# Side-chain swaps in an antibody Fv directed at RsfS

A tryptophan on a β-strand marks this site on the bacterial ribosomal silencing factor RsfS. Around it lie aliphatic side chains, a helical tyrosine and several acidic residues. Nothing here rests on binding measurements: all structures and outcomes are computed predictions.

Target sequence: MQPDNLQQFIIQKIEDIKGKDIVTLDVRGKSSITDYMIICTGTSNRHVSSIADNIIEEAKKAGLLVLGSEGQADADWIVVDLDNVIVHVMQEESRQLYELEKLWG

Starting Fv: VH: EVQLVQSGAEVKKPGESLKISCKGSGYLFEYHKMGWVRQMPGKGLEWMGDIDVLKSETTYSEKFKVQVTISADKSISTAYLQWSSLKASDTAMYYCARGSFLSALKSKYYLEYWGQGTLVTVSS VL: DIVMTQTPLSLSVTPGQPASISCRSSQSLLDSDGINYLHWYLQKPGQSPQLLIYKASNRFSGVPDRFSGSGSGTDFTLKISRVEAEDVGVYYCSQSLQYPLTFGQGTKVEIK

The predicted pose of the binder on its target:
């Protein structure tokens, strides 16, 4: 899948499960581990888990490489590593504390 | 596979400086705190402090706050523990340990994976 | 600082028999989120510590189901249903409710 289509695909999967406040960051030249980051907000542990699970399941169905994910135990912040894109699914408190947009924007 | 590989054993004299290292691999280094734990000969475990690599933020046990410096270099996935002036009472085993995935609940992590330890011996 | 007190400090067990280790904290480890921030580690002879149980009752990956954790608030228990030779070592409880993180003094488990 081409880079532009990958980001749009992921954004759609977040929207399908009603993820909020979606932001895309171009981190090329800033990060050594990925090209783009997508950040969104879930309203509960369960919602964060549902968004992340949907991204993983739909990415696999589409033949995309899923390198891994972390954070499921507490689910206040889950990271999905799709190689060229890392997706951050966060509750508001974690998102405000870490300010990834400021860190990578 | 998550691995934490620490630098080798050290034999030092009082007053000397020292910096020991802990290299993490097999995981997203920045997304887990790195803690440091001391074990004096024949004694239990003491938490010394940690670093939140993503925020570049350190927290110290008050006992160790002025004794050591904790740091990290995310470009090589390595955490450090250093002394500017060693004392004989610093003779101990030092472990690095990777915390659970980052959360907004600062202290509320557990130490999932541990390095092999670095034995530091300080004697005149 | 939250003080963690383990009993017994030493335990000698016949192979195949159960073992139980108690951990008491100087204040409740039950947070407003309903979670007890109490963890158990094992340090086998000559090895680094390893995580066994997190958040009072959850077994870490690869930990055999003969290990179980229970308790809440200030009183916690680690149980080994049938002690095996590889279970020897020093067991530590630890709290992470607040900084600084603190450990119990350890319980040495040996085989008779």
């Amino acid at each position: 899948m081409q880079p532009d289509n990958l980001q749009q695909f992921i954004i759609q999967k977040i929207e399908d499960i009603k993820g909020k406040d979606i932001v895309t960051l171009d981190v090329r030249g800033k990060s050594s581990i990925t090209d783009y980051m997508i950040i969104c907000t879930g309203t509960s542990n369960r919602h964060v888990s549902s968004i992340a699970d949907n991204i993983i399941e739909e990415a696999k169905k589409a033949g995309l490489l899923v390198l891994g994910s972390e954070g499921q135990a507490d689910a206040d912040w889950i990271v999905v590593d799709l190689d060229n894109v890392i997706v951050h699914v966060m509750q508001e408190e974690s998102r405000q504390l870490y300010e990834l947009e400021k860190l990578w924007g | 596979e998550v691995q934490l590989v620490q630098s080798g054993a050290e034999v030092k004299k009082p007053g000397e400086s020292l910096k020991i290292s802990c290299k993490g691999s097999g995981y997203l280094f920045e997304y887990h705190k790195m803690g440091w734990v001391r074990q004096m000969p024949g004694k239990g475990l003491e938490w010394m402090g940690d670093i939140d690599v993503l925020k570049s933020e350190t927290t110290y046990s008050e006992k160790f706050k002025v004794q050591v410096t904790i740091s990290a270099d995310k470009s090589i996935s390595t955490a450090y523990l250093q002394w500017s002036s060693l004392k004989a009472s610093d003779t101990a085993m030092y472990y690095c340990a990777r915390g659970s995935f980052l959360s907004a609940l600062k202290s509320k992590y557990y130490l999932e994976y541990w390095g092999q330890g670095t034995l530091v011996t300080v004697s005149s | 600082d939250i003080v963690m007190t383990q009993t017994p400090l030493s335990l000698s067990v016949t192979p195949g028999q159960p073992a139980s280790i108690s951990c008491r904290s100087s204040q409740s480890l039950l947070d407003s989120d309903g979670i007890n921030y109490l963890h158990w580690y094992l340090q086998k002879p000559g090895q680094s510590p390893q995580l066994l149980i997190y958040k009072a009752s959850n077994r870490f990956s690869g930990v055999p189901d003969r290990f179980s954790g229970s308790g809440s608030g200030t009183d916690f228990t680690l149980k080994i249903s049938r002690v095996e030779a590889e279970d020897v070592g020093v067991y530590y409880c630890s709290q992470s409710l607040q900084y600084p993180l603190t450990f119990g003094q350890g319980t040495k488990v040996e085989i008779k």

HC and LC denote the binder's heavy and light chains, each numbered sequentially. At the start, HC Tyr31, Leu54, Phe101 and Leu102 gather around target Trp77. HC Asp52 hydrogen-bonds to target Tyr98, and LC Lys55 pairs with target Asp74. Each mutant is made from, and compared with, the best design so far, called the incumbent.

1. HC Phe101→Ile, in CDR-H3, is computed to be neutral and is not retained. Isoleucine keeps the ring's contacts with target Glu70, Gly71 and Val79, but not Trp77. HC Arg98 and His32 gain contacts with target Glu70, and HC Leu28 with target Ile86, while HC Ser103 loses its backbone hydrogen bond to target Tyr98. These changes may cancel.

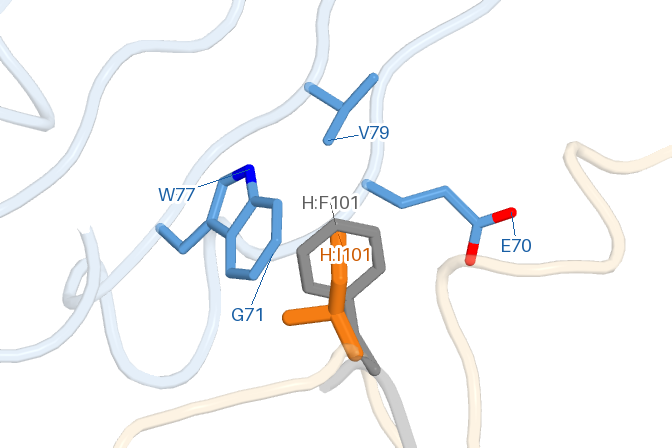
HC Phe101→Ile, with the old side chain gray, the new one orange, and target Glu70, Gly71, Trp77 and Val79 blue. These views use one predicted model apiece and draw its polar contacts as dashes; a bond that most other predictions lack is treated as absent in the text.

2. HC Tyr110→Arg, in CDR-H3, is predicted to stabilize the complex, and this mutant becomes the incumbent. Tyrosine only grazes target Ala73, whereas arginine forms a salt bridge with Asp74 in the same loop. Charge pairing is the likely benefit, although HC Leu28 also gains contacts with target Glu70 and Val79.

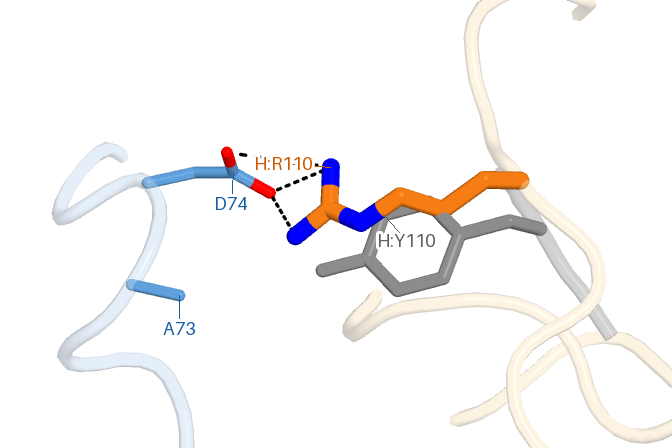
HC Tyr110→Arg beside target Ala73 and Asp74.

3. The CDR-H2 swap HC Asp52→Val is computed to be unfavorable and is discarded. Aspartate lies against target Tyr98 and hydrogen-bonds to it. Valine has no polar side-chain atom and scarcely reaches that tyrosine, which probably explains the penalty.

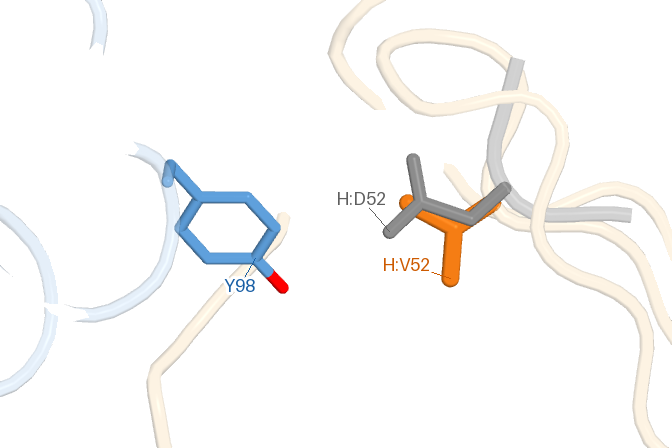
HC Asp52→Val with target Tyr98.

4. HC Lys55→Ile, also in CDR-H2, leaves predicted stability about the same, so lysine stays. Isoleucine still rests on target Tyr98 but cannot hydrogen-bond to the backbone of target Leu97. The bond from HC Ser103 to target Tyr98 also disappears, suggesting that neither bond is decisive here.

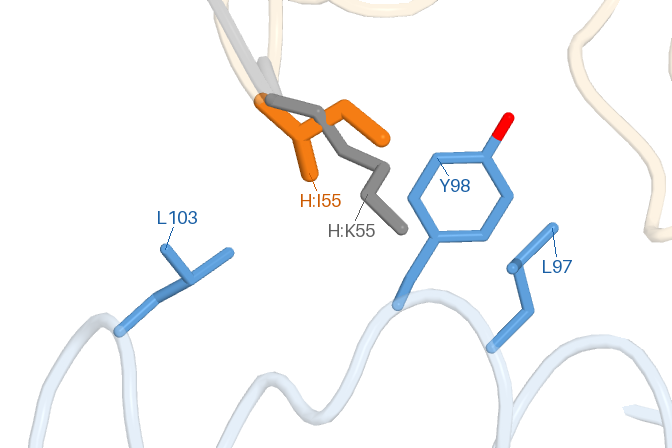
HC Lys55→Ile near target Leu97, Tyr98 and Leu103.

5. HC Phe101→Ile, made alongside HC Arg110, is computed to be favorable and is carried forward. Position 101 again gives up target Trp77, while HC Arg98 gains a salt bridge to target Glu70. HC His32 trades its hydrogen bond to that glutamate for packing, and HC Leu28 leaves it for target Ile86. The gains resemble those of mutant 1, so the contacts do not readily explain the different outcome.

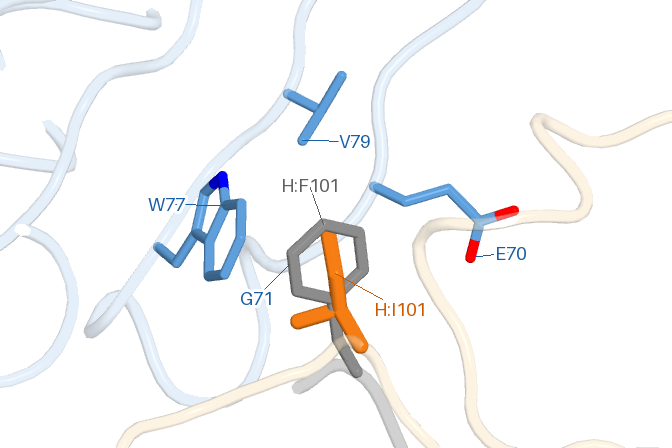
HC Phe101→Ile among target Glu70, Gly71, Trp77 and Val79.

6. In CDR-H3, HC Ser103→Lys is predicted to destabilize the complex strongly and is rejected. Serine lightly brushes target Asp76, Trp77, Ser94, Leu97 and Tyr98. Lysine forms a salt bridge with target Asp74, but HC Asp52 loses its packing against target Tyr98, and HC Ala104 its backbone hydrogen bond to target Ser94. The longer side chain may unsettle the loop.

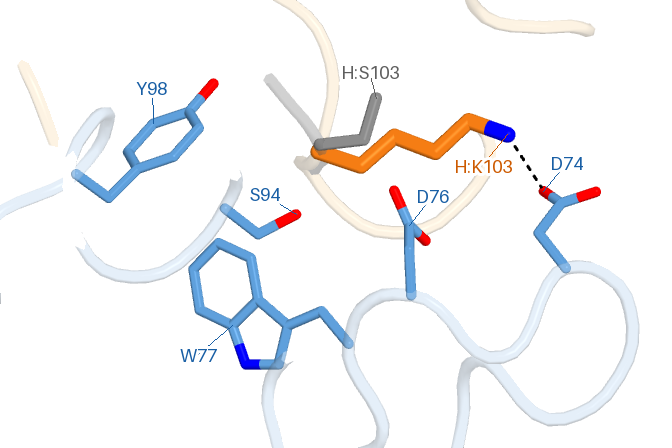
HC Ser103→Lys with target Asp74, Asp76, Trp77, Ser94 and Tyr98.

7. HC Ser103→Met is computed to be highly unfavorable, and serine remains. In place of serine's light contacts, methionine presses against target Asp74 and Asp76, and LC Tyr54 parts from target Ala73. Because charged and uncharged replacements both fare badly, size seems to be the problem.

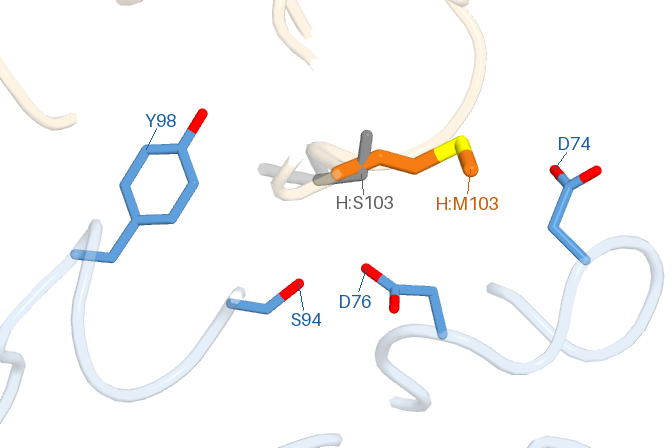
HC Ser103→Met with target Asp74, Asp76, Ser94 and Tyr98.

8. HC Arg98→Pro, at the base of CDR-H3, is predicted to destabilize the complex severely and is dropped. The salt bridge to target Glu70 vanishes, proline finds no lasting partner, and the Fv shifts on the target, rearranging CDR-H1 and CDR-H2 contacts. Both the missing charge and proline's restricted backbone could contribute.

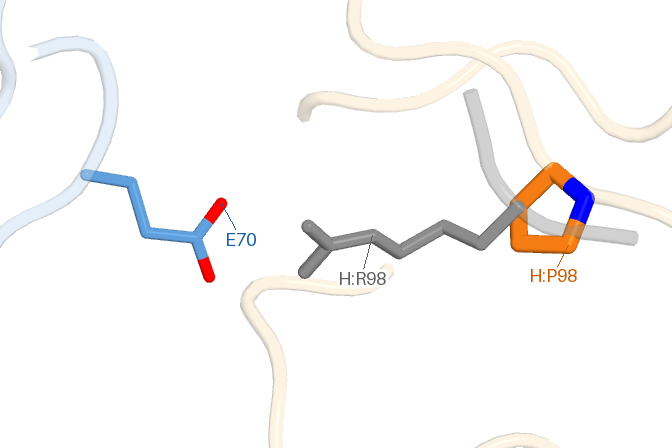
HC Arg98→Pro with target Glu70.

9. For HC Arg110→Lys, the computed effect is strongly unfavorable, so arginine is kept. Lysine merely skims target Ala73 and Asp74 without forming the salt bridge, and LC Tyr54 loses its contact with target Ala73. Positive charge alone appears insufficient without arginine's reach and broad guanidinium group.

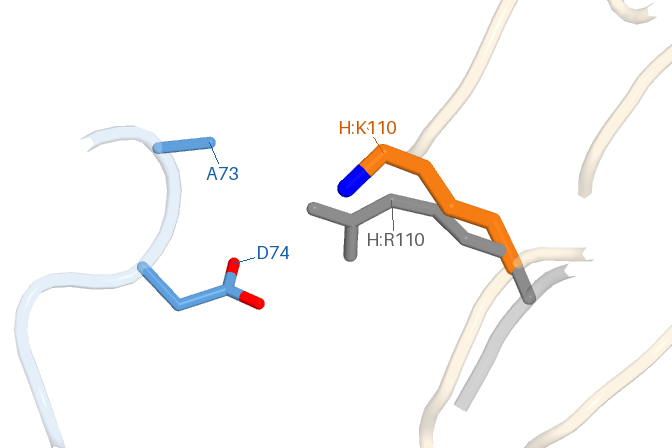
HC Arg110→Lys beside target Ala73 and Asp74.

10. HC Leu102→Gly, in CDR-H3, is predicted to destabilize the complex, and the incumbent stands. Leucine nestles against target Trp77 and Tyr98, while glycine keeps only faint contact with the tryptophan. HC Tyr31 gains a hydrogen bond to target His88, but HC Asp52 loses target Tyr98 and HC Ile101 loses target Gly71. Leucine probably both covers the aromatic rings and steadies its neighbors.

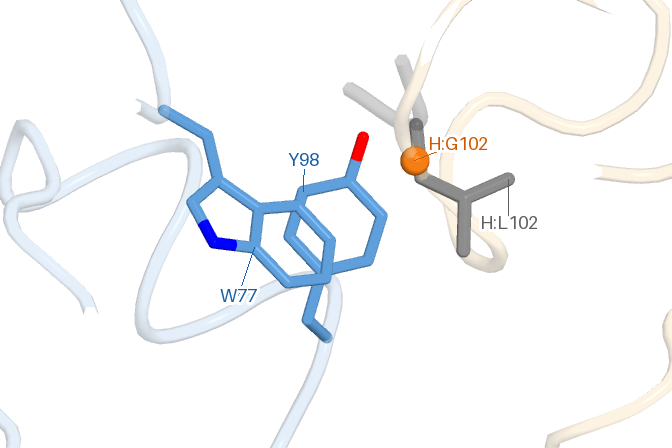
HC Leu102→Gly with target Trp77 and Tyr98.

11. The CDR-H2 swap HC Leu54→Ile is computed to make little difference and is not adopted. The isomer keeps contact with target Tyr98 but not Leu103, so the latter contact may contribute little.

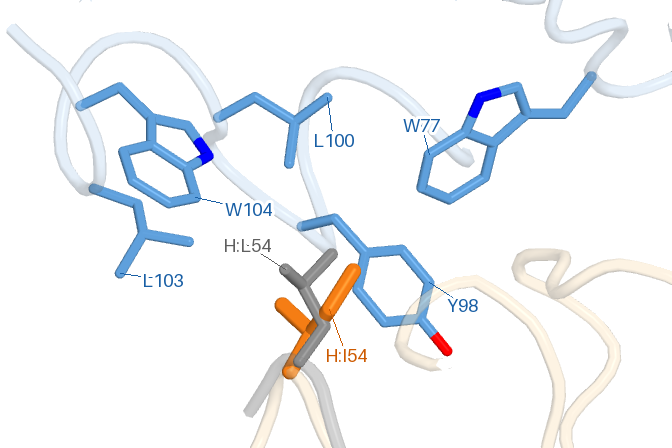
HC Leu54→Ile near target Trp77, Tyr98, Leu100, Leu103 and Trp104.

12. HC Tyr31→Phe, in CDR-H1, is predicted to stabilize the complex and gives a new incumbent. Both rings lie against target Trp77 and His88, and phenylalanine adds target Trp104. The tyrosine's initial hydrogen bond to target His88 is already absent before this swap, so removing the hydroxyl plausibly costs little and suits the aromatic surroundings.

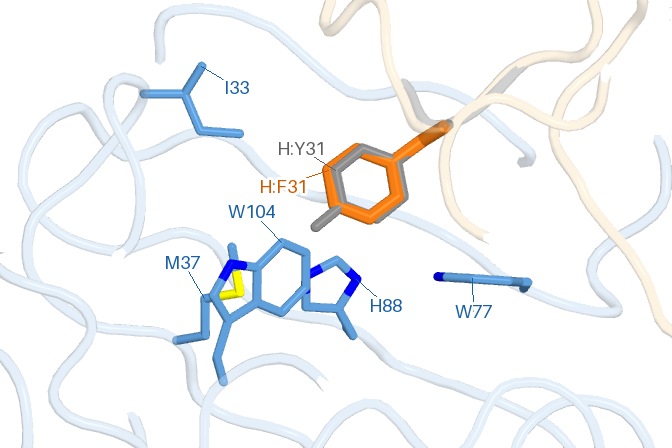
HC Tyr31→Phe among target Ile33, Met37, Trp77, His88 and Trp104.

13. With HC Glu30→Met, in CDR-H1, predicted stability is essentially unchanged, and glutamate stays. Methionine settles against target Ile33 and Trp104, which glutamate hardly reaches. The contacts do not explain why this added packing brings no gain.

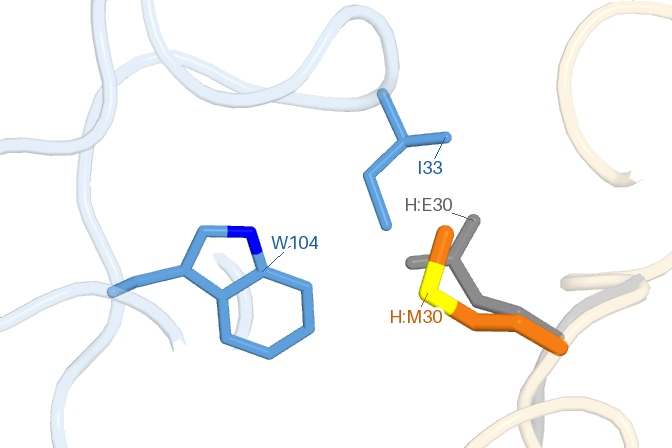
HC Glu30→Met beside target Ile33 and Trp104.

14. HC Ala104→Pro, in CDR-H3, is computed to be unfavorable and is set aside. Proline keeps alanine's contacts with target Glu93 and Ser94 and adds Leu97 on the same helix, but the backbone hydrogen bond to Ser94 is lost. Proline's lack of an amide hydrogen, or its rigidity, may be responsible.

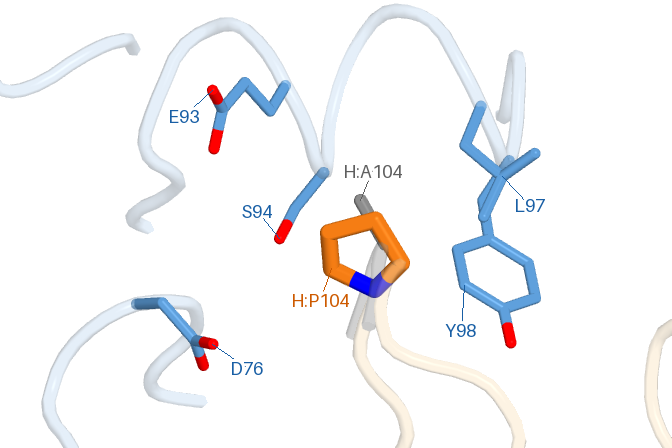
HC Ala104→Pro with target Asp76, Glu93, Ser94, Leu97 and Tyr98.

The best design is HC Tyr31→Phe/Phe101→Ile/Tyr110→Arg, which is computed to be far more favorable than the starting Fv.

Final Fv: VH: EVQLVQSGAEVKKPGESLKISCKGSGYLFEFHKMGWVRQMPGKGLEWMGDIDVLKSETTYSEKFKVQVTISADKSISTAYLQWSSLKASDTAMYYCARGSILSALKSKYRLEYWGQGTLVTVSS VL: DIVMTQTPLSLSVTPGQPASISCRSSQSLLDSDGINYLHWYLQKPGQSPQLLIYKASNRFSGVPDRFSGSGSGTDFTLKISRVEAEDVGVYYCSQSLQYPLTFGQGTKVEIK

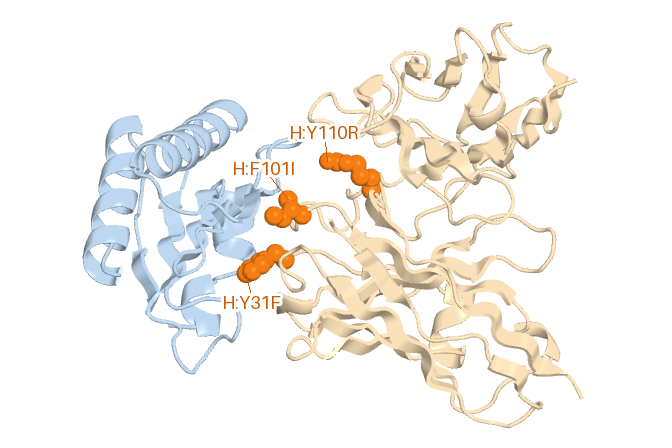
The final complex, with the target pale blue, the binder pale orange and side chains that differ from the start as orange spheres.

The predictions favor a binder that covers the target's aromatic center with nonpolar side chains and meets its acidic edge with arginines. HC 31 is best as phenylalanine against target Trp77, His88 and Trp104, and HC 102 as leucine against target Trp77 and Tyr98. HC Arg98 and Arg110 pair with target Glu70 and Asp74, respectively, and HC Asp52 supplies a polar partner for target Tyr98. Isoleucine is preferred at HC 101 once HC Arg110 is present, while HC 30, 54 and 55 tolerate the swaps tried.

The predictions disfavor long side chains at HC 103, proline at HC 98 or 104, glycine at HC 102, valine at HC 52, and even the conservative exchange of arginine for lysine at HC 110.